A minibinder against a bacterial regulator of benzoate catabolism

A phenylalanine on an exposed strand lay at the centre of this binding site, with a hydrophobic helical surface on one side and a long loop on the other. It belonged to a bacterial anaerobic benzoate catabolism transcriptional regulator, and the binder was a 93-residue miniprotein. All structures and binding outcomes described here came from computer modelling, and none was measured.

Target sequence: MNLHEIGHWIKANRRVKKLTQAEMAKKCGISRVTLGKLERGEFGNTSVIALYYLVKALGYEIDFKPIRNFGLPTLDEIAEAKANKT

Starting binder sequence: SYEVYVPKEYEEKIIKAEREYLKENSPKRPSLKDVLNFAKFMIDFLNELYGGEPFEGELFLSSLDGKLIANLYIVRGDILVYQASWEIIIRPQ

In silico complex, binder last:
Amino acid sequence: MNLHEIGHWIKANRRVKKLTQAEMAKKCGISRVTLGKLERGEFGNTSVIALYYLVKALGYEIDFKPIRNFGLPTLDEIAEAKANKT
Amino acid sequence: SYEVYVPKEYEEKIIKAEREYLKENSPKRPSLKDVLNFAKFMIDFLNELYGGEPFEGELFLSSLDGKLIANLYIVRGDILVYQASWEIIIRPQ
């Protein structure tokens, strides 16, 4: 499932529960602006914990699959970290 | 943006600590609690190794090749000393 499909899935599940963005955001402890970004597939700079509570509120689980060997930042990871701070 | 600061001697100690922790703590389907426990362990280890003010852990989302990514950054101000990443998998309960 790609990022746009995840955003659409979030919106669809919220609408099935007949909740507004404001109501869902309040239940999850996130801003309505953040929820709007997530529903559009814009996940950058959003807290993992915020996503976790949203996904749990929708009745789903999150697992974390390691992508790389854990450890020290690589040059690519340094560039990614610089981009995400702003 | 972050500046990376990891002396070579510290690099070897960090890798060893990471491997030893994961040897005892590698569930098949890591949960958020497992990620947070890992983060706590690494932060505590790095605080002892570096000394000085406590490091902070930041756990943020990003995307890579259409996949949703969780990134752990362990930082002190603008200094980055550790990073780890996971693909986020959403599934029914």

In the starting model, that phenylalanine, the target's Phe64, was surrounded by binder residues Pro30, Leu32, Val35, Ala70, Trp86 and Ile88. The binder's third strand ran alongside the target's, making backbone hydrogen bonds to Glu61, Asp63, Lys65 and Ile67, while its first strand met target residues 43 to 51. Every candidate was made from the best design so far and compared with it, and all swaps were in the binder.

The first candidate, Ser62Asn with Arg91His, was predicted to be tolerated, with binding about the same. On the third strand, Arg91 had formed a salt bridge with the target's Asp63. Histidine replaced this with a hydrogen bond and kept the backbone bond to the target's Glu61, suggesting that the charge pair was dispensable. Position 62, on the first strand, lost a faint contact. The starting design was retained.

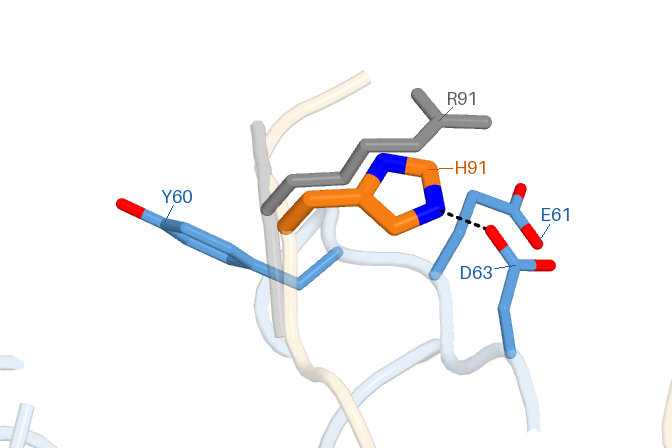
Arg91His beside target Tyr60, Glu61 and Asp63, with the old side chain gray, the new one orange and target residues blue. Throughout, dashed lines are the polar contacts of just the one model drawn; the description keeps to bonds found in a majority of the models.

Ser1Gly and Trp86Tyr left computed binding level and were not kept. Tyrosine, another aromatic residue, covered the target's Phe64, Lys65 and Pro66 as tryptophan had, and also reached Phe70. At the binder's N-terminus, packing against the target's Lys82 gave way to a backbone hydrogen bond.

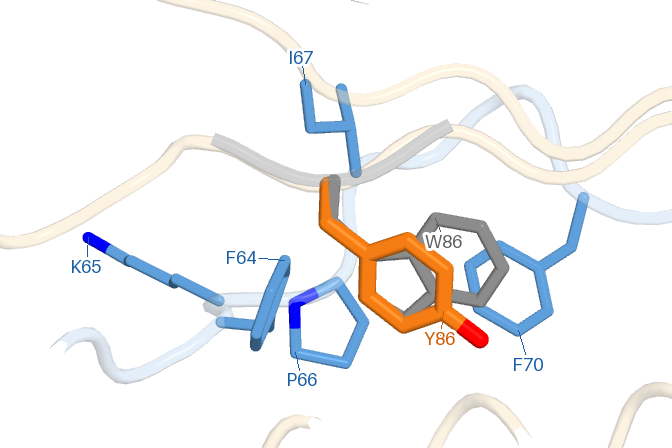
Trp86Tyr with target Phe64, Lys65, Pro66, Ile67 and Phe70.

Predicted affinity did not move with Lys67Arg and Tyr82Trp, so neither was adopted. Both conservative swaps lay at the rim, where binder position 67 only grazed the target's Leu3 and position 82 its Pro73, before and after.

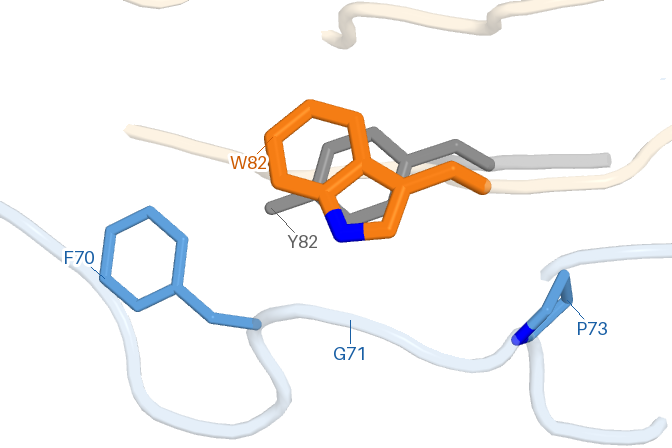
Tyr82Trp near target Phe70, Gly71 and Pro73.

Ser1Gly paired with Glu11Arg was expected to bind about as well as the starting design, which stayed in place. This time glycine made no stable contact. In the binder's first helix, Glu11 had no lasting partner and arginine merely brushed the target's Leu75, which may explain why reversing the charge mattered so little.

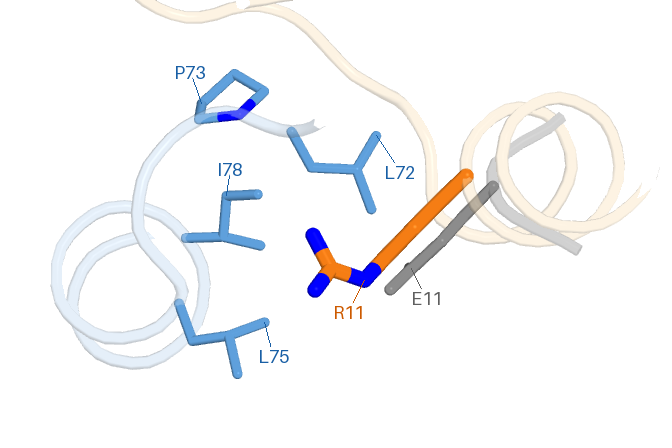
Glu11Arg near target Leu72, Pro73, Leu75 and Ile78.

Combining Ser1Gly with Glu18Ser made no difference to computed binding, and the pair was set aside. Glycine only skimmed the target's Lys82. Glu18, also in the first helix, had lightly touched the target's Phe70 and Gly71, so the shorter serine had little to lose by falling out of reach.

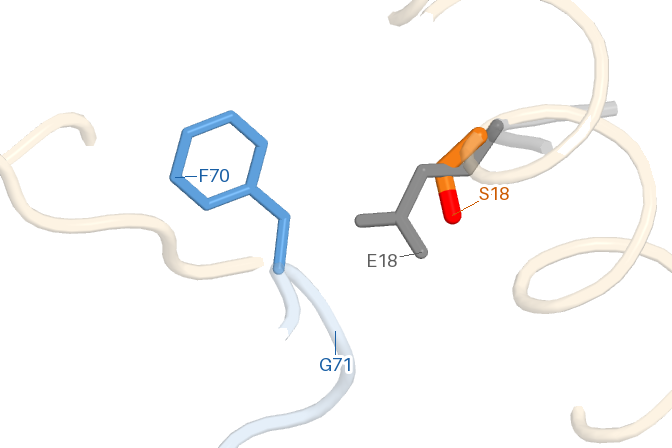
Glu18Ser near target Phe70 and Gly71.

Lys33Ser and Val75Lys were predicted to be neutral and were not carried forward. Neither position, in the binder's second helix and second strand respectively, held a consistent contact with the target before or after.

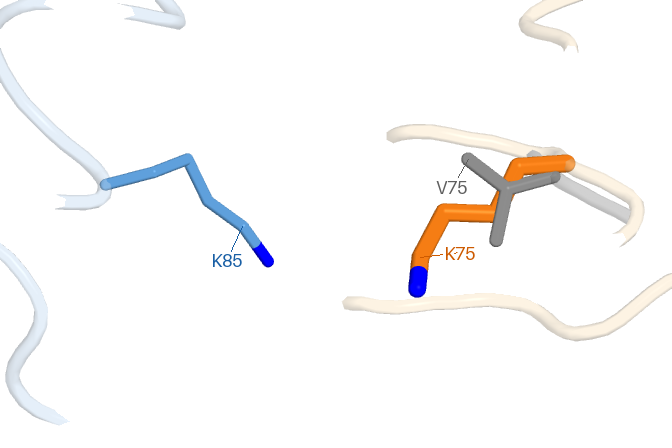
Val75Lys with target Lys85.

With Ser31Pro and Pro92Gln, predicted affinity was unchanged, as was the best design so far. Binder loop position 31 remained at the fringe of the target's strand. Glutamine lay against the target's Tyr60 as proline had, although the binder's neighbouring Gln93 lost its packing on Gly59 and Tyr60.

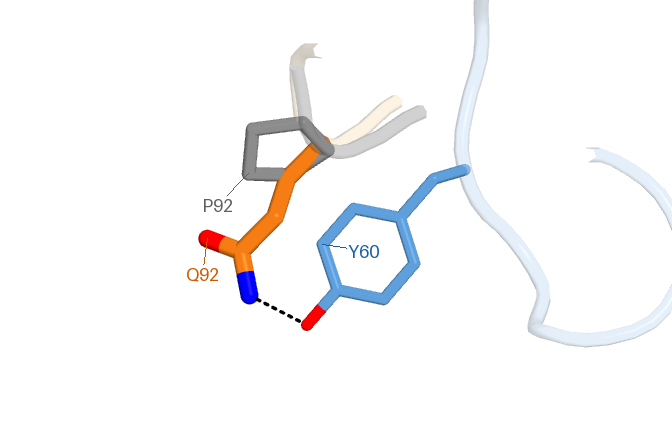
Pro92Gln against target Tyr60.

Ser31Ala with Leu61Ile was predicted to be tolerated, without a gain to keep. The binder's Leu61 had nestled among the target's Phe43, Thr46, Ser47, Val48 and Leu51. Isoleucine lost the packing on Thr46 and the backbone bonds to Asn45 and Thr46, but retained the rest, so filling this hydrophobic patch appeared to matter more than those bonds. Ala31 stayed peripheral.

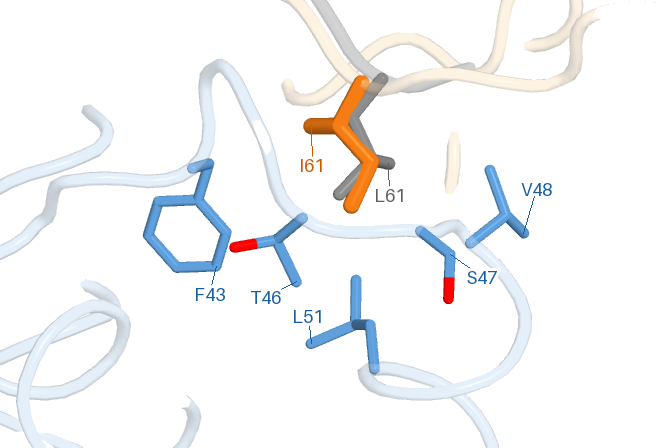
Leu61Ile among target Phe43, Thr46, Ser47, Val48 and Leu51.

Computed binding held steady for Ser31Met and Gln93Met, and both were dropped. The longer side chain at 31 reached the target's Glu61. At the binder's C-terminus, methionine rested on the target's Gly59, Tyr60 and Glu61 just as glutamine had, suggesting no particular need for a polar tip.

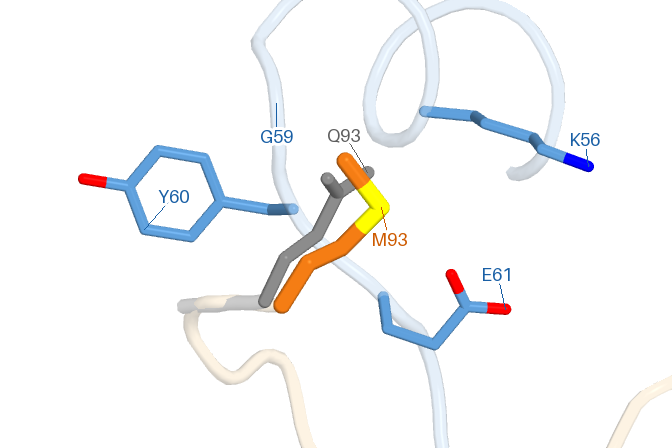
Gln93Met with target Lys56, Gly59, Tyr60 and Glu61.

The candidate carrying Phe60Leu and Ala84Arg was expected to be a stronger binder. On the first strand, Phe60 had only grazed the target's Asn45, Thr46 and Val48, whereas leucine packed against Asn45. On the third strand, arginine extended to the edge of the target's Pro66, Asn69 and Phe70, where alanine had made no stable contact. Elsewhere, the binder's Ile88 gained the target's Val48, while its Ser85 lost a backbone bond to Ile67. A closer fit at either site could have helped, but neither swap was tested alone. This became the best design so far.

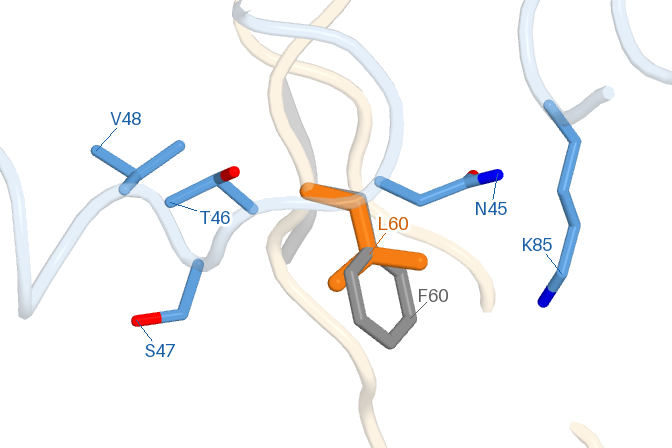
Phe60Leu with target Asn45, Thr46, Ser47, Val48 and Lys85.

Glu11Leu with Arg91Pro was predicted to be severely damaging and was discarded. The model could not place this binder reliably, so its new contacts were unknown. Glu11 had only brushed the target's Leu72, but Arg91 had paired with Glu61 through its backbone and Asp63 through its side chain. Proline lacks an amide hydrogen and fits poorly within a paired strand, making it the likelier cause.

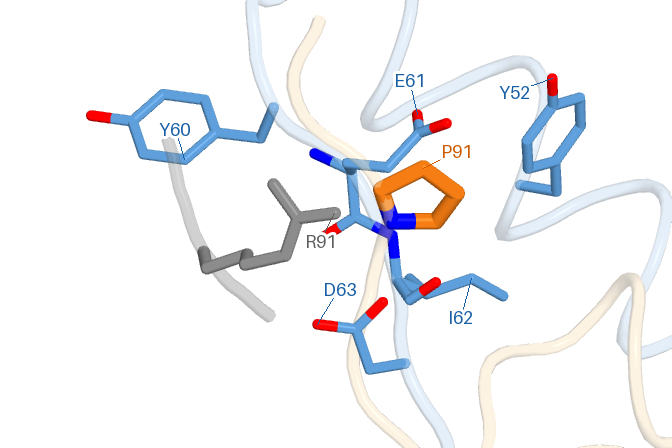
Arg91Pro laid onto the earlier design's pose, with target Tyr52, Tyr60, Glu61, Ile62 and Asp63.

Predicted affinity increased with Gln83Glu and Glu87Asn, both on the third strand. Asparagine kept the backbone bond to the target's Lys65 and added packing on Ile67, and the binder's Ser85 recovered its backbone bond to Ile67. Glu83 brought a negative charge close to the target's Glu77, which glutamine had barely reached, and such a pairing would ordinarily repel. The contacts therefore pointed to tighter strand pairing, though the swaps were not separated. Both were carried forward into the new best design so far.

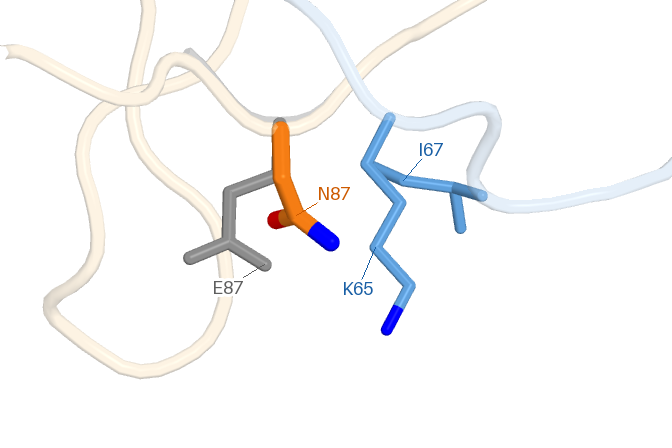
Glu87Asn beside target Lys65 and Ile67.

Ser31Phe and Asn87Phe gave no change in computed binding and were not retained. Phe87 preserved both the backbone bond to the target's Lys65 and the packing on Ile67, while Phe31 stayed marginal despite its size. The binder's first helix lost contacts with the target's Gly71 and Leu72, at no evident net cost.

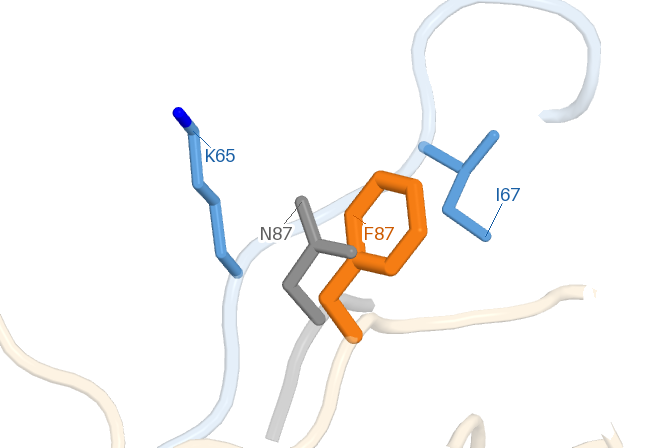
Asn87Phe beside target Lys65 and Ile67.

A candidate with Ser31Pro and Ser85Ala was expected to match the best design so far, and did not displace it. Alanine kept the bond to the target's Ile67, which involved only backbone atoms, and added packing on Phe70. Pro31 again made only glancing contacts.

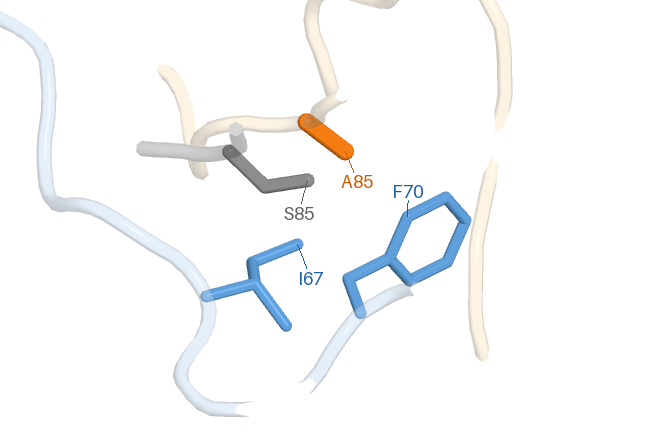
Ser85Ala with target Ile67 and Phe70.

Computed binding went down sharply with Leu68Tyr and Arg91Gly, and the pair was rejected. On the second strand, Leu68 had packed against the target's Ile6 and Phe43. The bulkier tyrosine also met Leu3 and hydrogen-bonded to the backbone of Ile6, but the binder shifted and its first helix lost hold of the target's Gly71 and Leu72. Gly91 kept the backbone bond to the target's Glu61 while giving up all side-chain contacts. Crowding at 68, a looser strand at 91, or both could have been responsible.

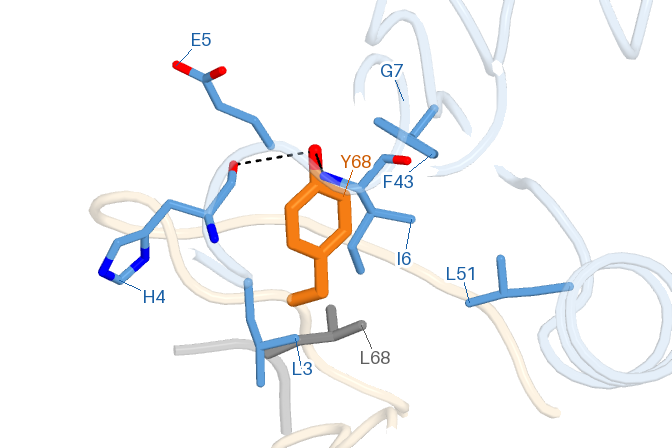
Leu68Tyr among target Leu3, His4, Glu5, Ile6, Gly7, Phe43 and Leu51.

Ser31Pro with Ile89Leu was predicted to be tolerated but brought nothing to keep. Leucine reproduced isoleucine's backbone bond and packing with the target's Asp63, as suited a near-equivalent side chain. Pro31 remained at the margin, and the binder's Arg29 lost its packing on Asp63.

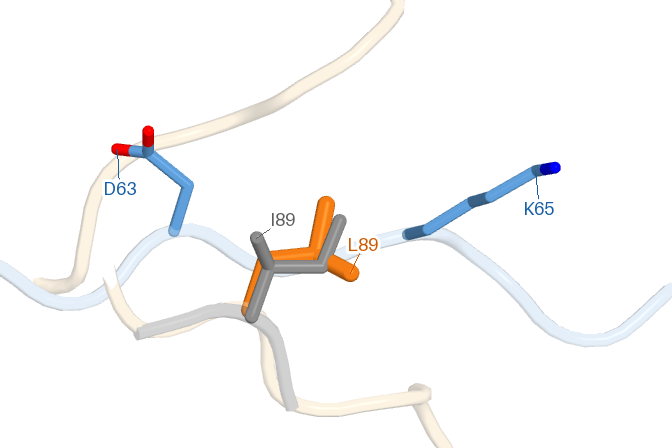
Ile89Leu beside target Asp63 and Lys65.

Glu18Tyr and Asn87Val were expected to yield a weaker binder and were not adopted. In the best design so far, Glu18 packed on the target's Phe70 and hydrogen-bonded to the backbone of Gly71. Tyrosine did neither, the binder moved, and its Glu11 and Ile14 left the target's Leu72. Valine kept asparagine's contacts with the target's Lys65 and Ile67. This cast suspicion on Tyr18, although similar helix contacts had been lost without penalty in the Phe87 candidate, so their loss was not a full explanation.

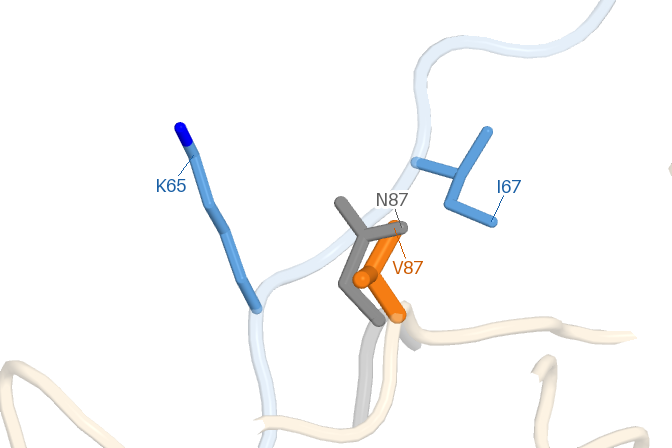
Asn87Val with target Lys65 and Ile67, the old binder laid onto the new pose.

Predicted affinity decreased steeply with Leu61Glu and Ala70Lys, which were discarded. No trustworthy binding arrangement emerged. Leu61 had filled the patch around the target's Phe43, Val48 and Leu51, and Ala70, on the second strand, had sat against its Phe64. Each swap put a charge on a nonpolar surface, where shedding water is costly, so either might have been enough.

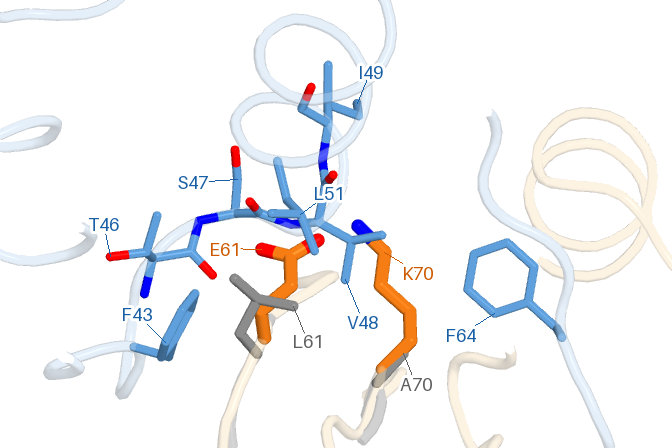
Leu61Glu and Ala70Lys laid onto the earlier design's pose, with target Phe43, Thr46, Ser47, Val48, Ile49, Leu51 and Phe64.

With Arg84Glu and Asn87Gln, computed binding went down, and the best design so far stood. Glu84 formed a salt bridge with the target's Arg68 but gave up arginine's packing on Phe70. Gln87 held the backbone bond to the target's Lys65 yet no longer packed on Ile67. The binder's Ser85 lost its backbone bond to Ile67, and its first helix lost contacts too. The new charge pair apparently could not offset these losses.

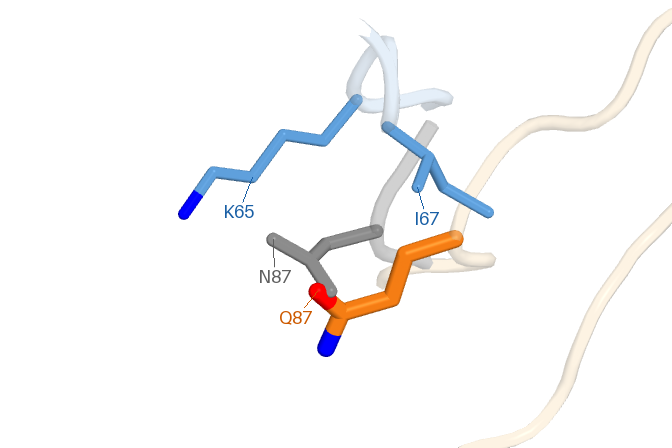
Asn87Gln beside target Lys65 and Ile67.

The best design overall carried Phe60Leu, Gln83Glu, Ala84Arg and Glu87Asn. It was predicted to bind far better than the starting design, with a confidently modelled interface.

Final binder sequence: SYEVYVPKEYEEKIIKAEREYLKENSPKRPSLKDVLNFAKFMIDFLNELYGGEPFEGELLLSSLDGKLIANLYIVRGDILVYERSWNIIIRPQ

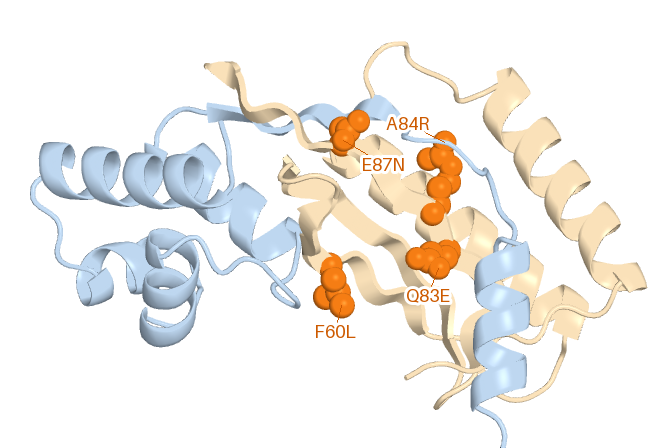
The final complex, with the target pale blue, the binder pale orange and side chains that differ from the start as orange spheres.

For this target, the predictions favored a binder strand paired along Glu61 to Ile67, through binder positions 85, 87, 89 and 91, with hydrophobic support beside it. That support came from nonpolar binder residues 30, 32, 35, 70 and 88 and an aromatic residue at 86 around the target's Phe64. Leucine or isoleucine at 61 and leucine at 68 covered the patch around the target's Phe43, and Ile90 met its Trp9 and Tyr60.

The gains came in pairs, Leu60 with Arg84 and Glu83 with Asn87, and the resulting design also laid its first helix against the target's Phe70 to Leu72. Asparagine or phenylalanine served at binder position 87, and arginine or histidine at 91, while positions 1 and 31 accepted changes with little effect.

The predictions argued against charges at binder positions 61 and 70, proline or glycine at 91, tyrosine at 18 or 68, and Glu84 with Gln87, though each was seen only alongside another swap. An added salt bridge or hydrogen bond was no assurance of better computed binding when the surrounding fit was disturbed.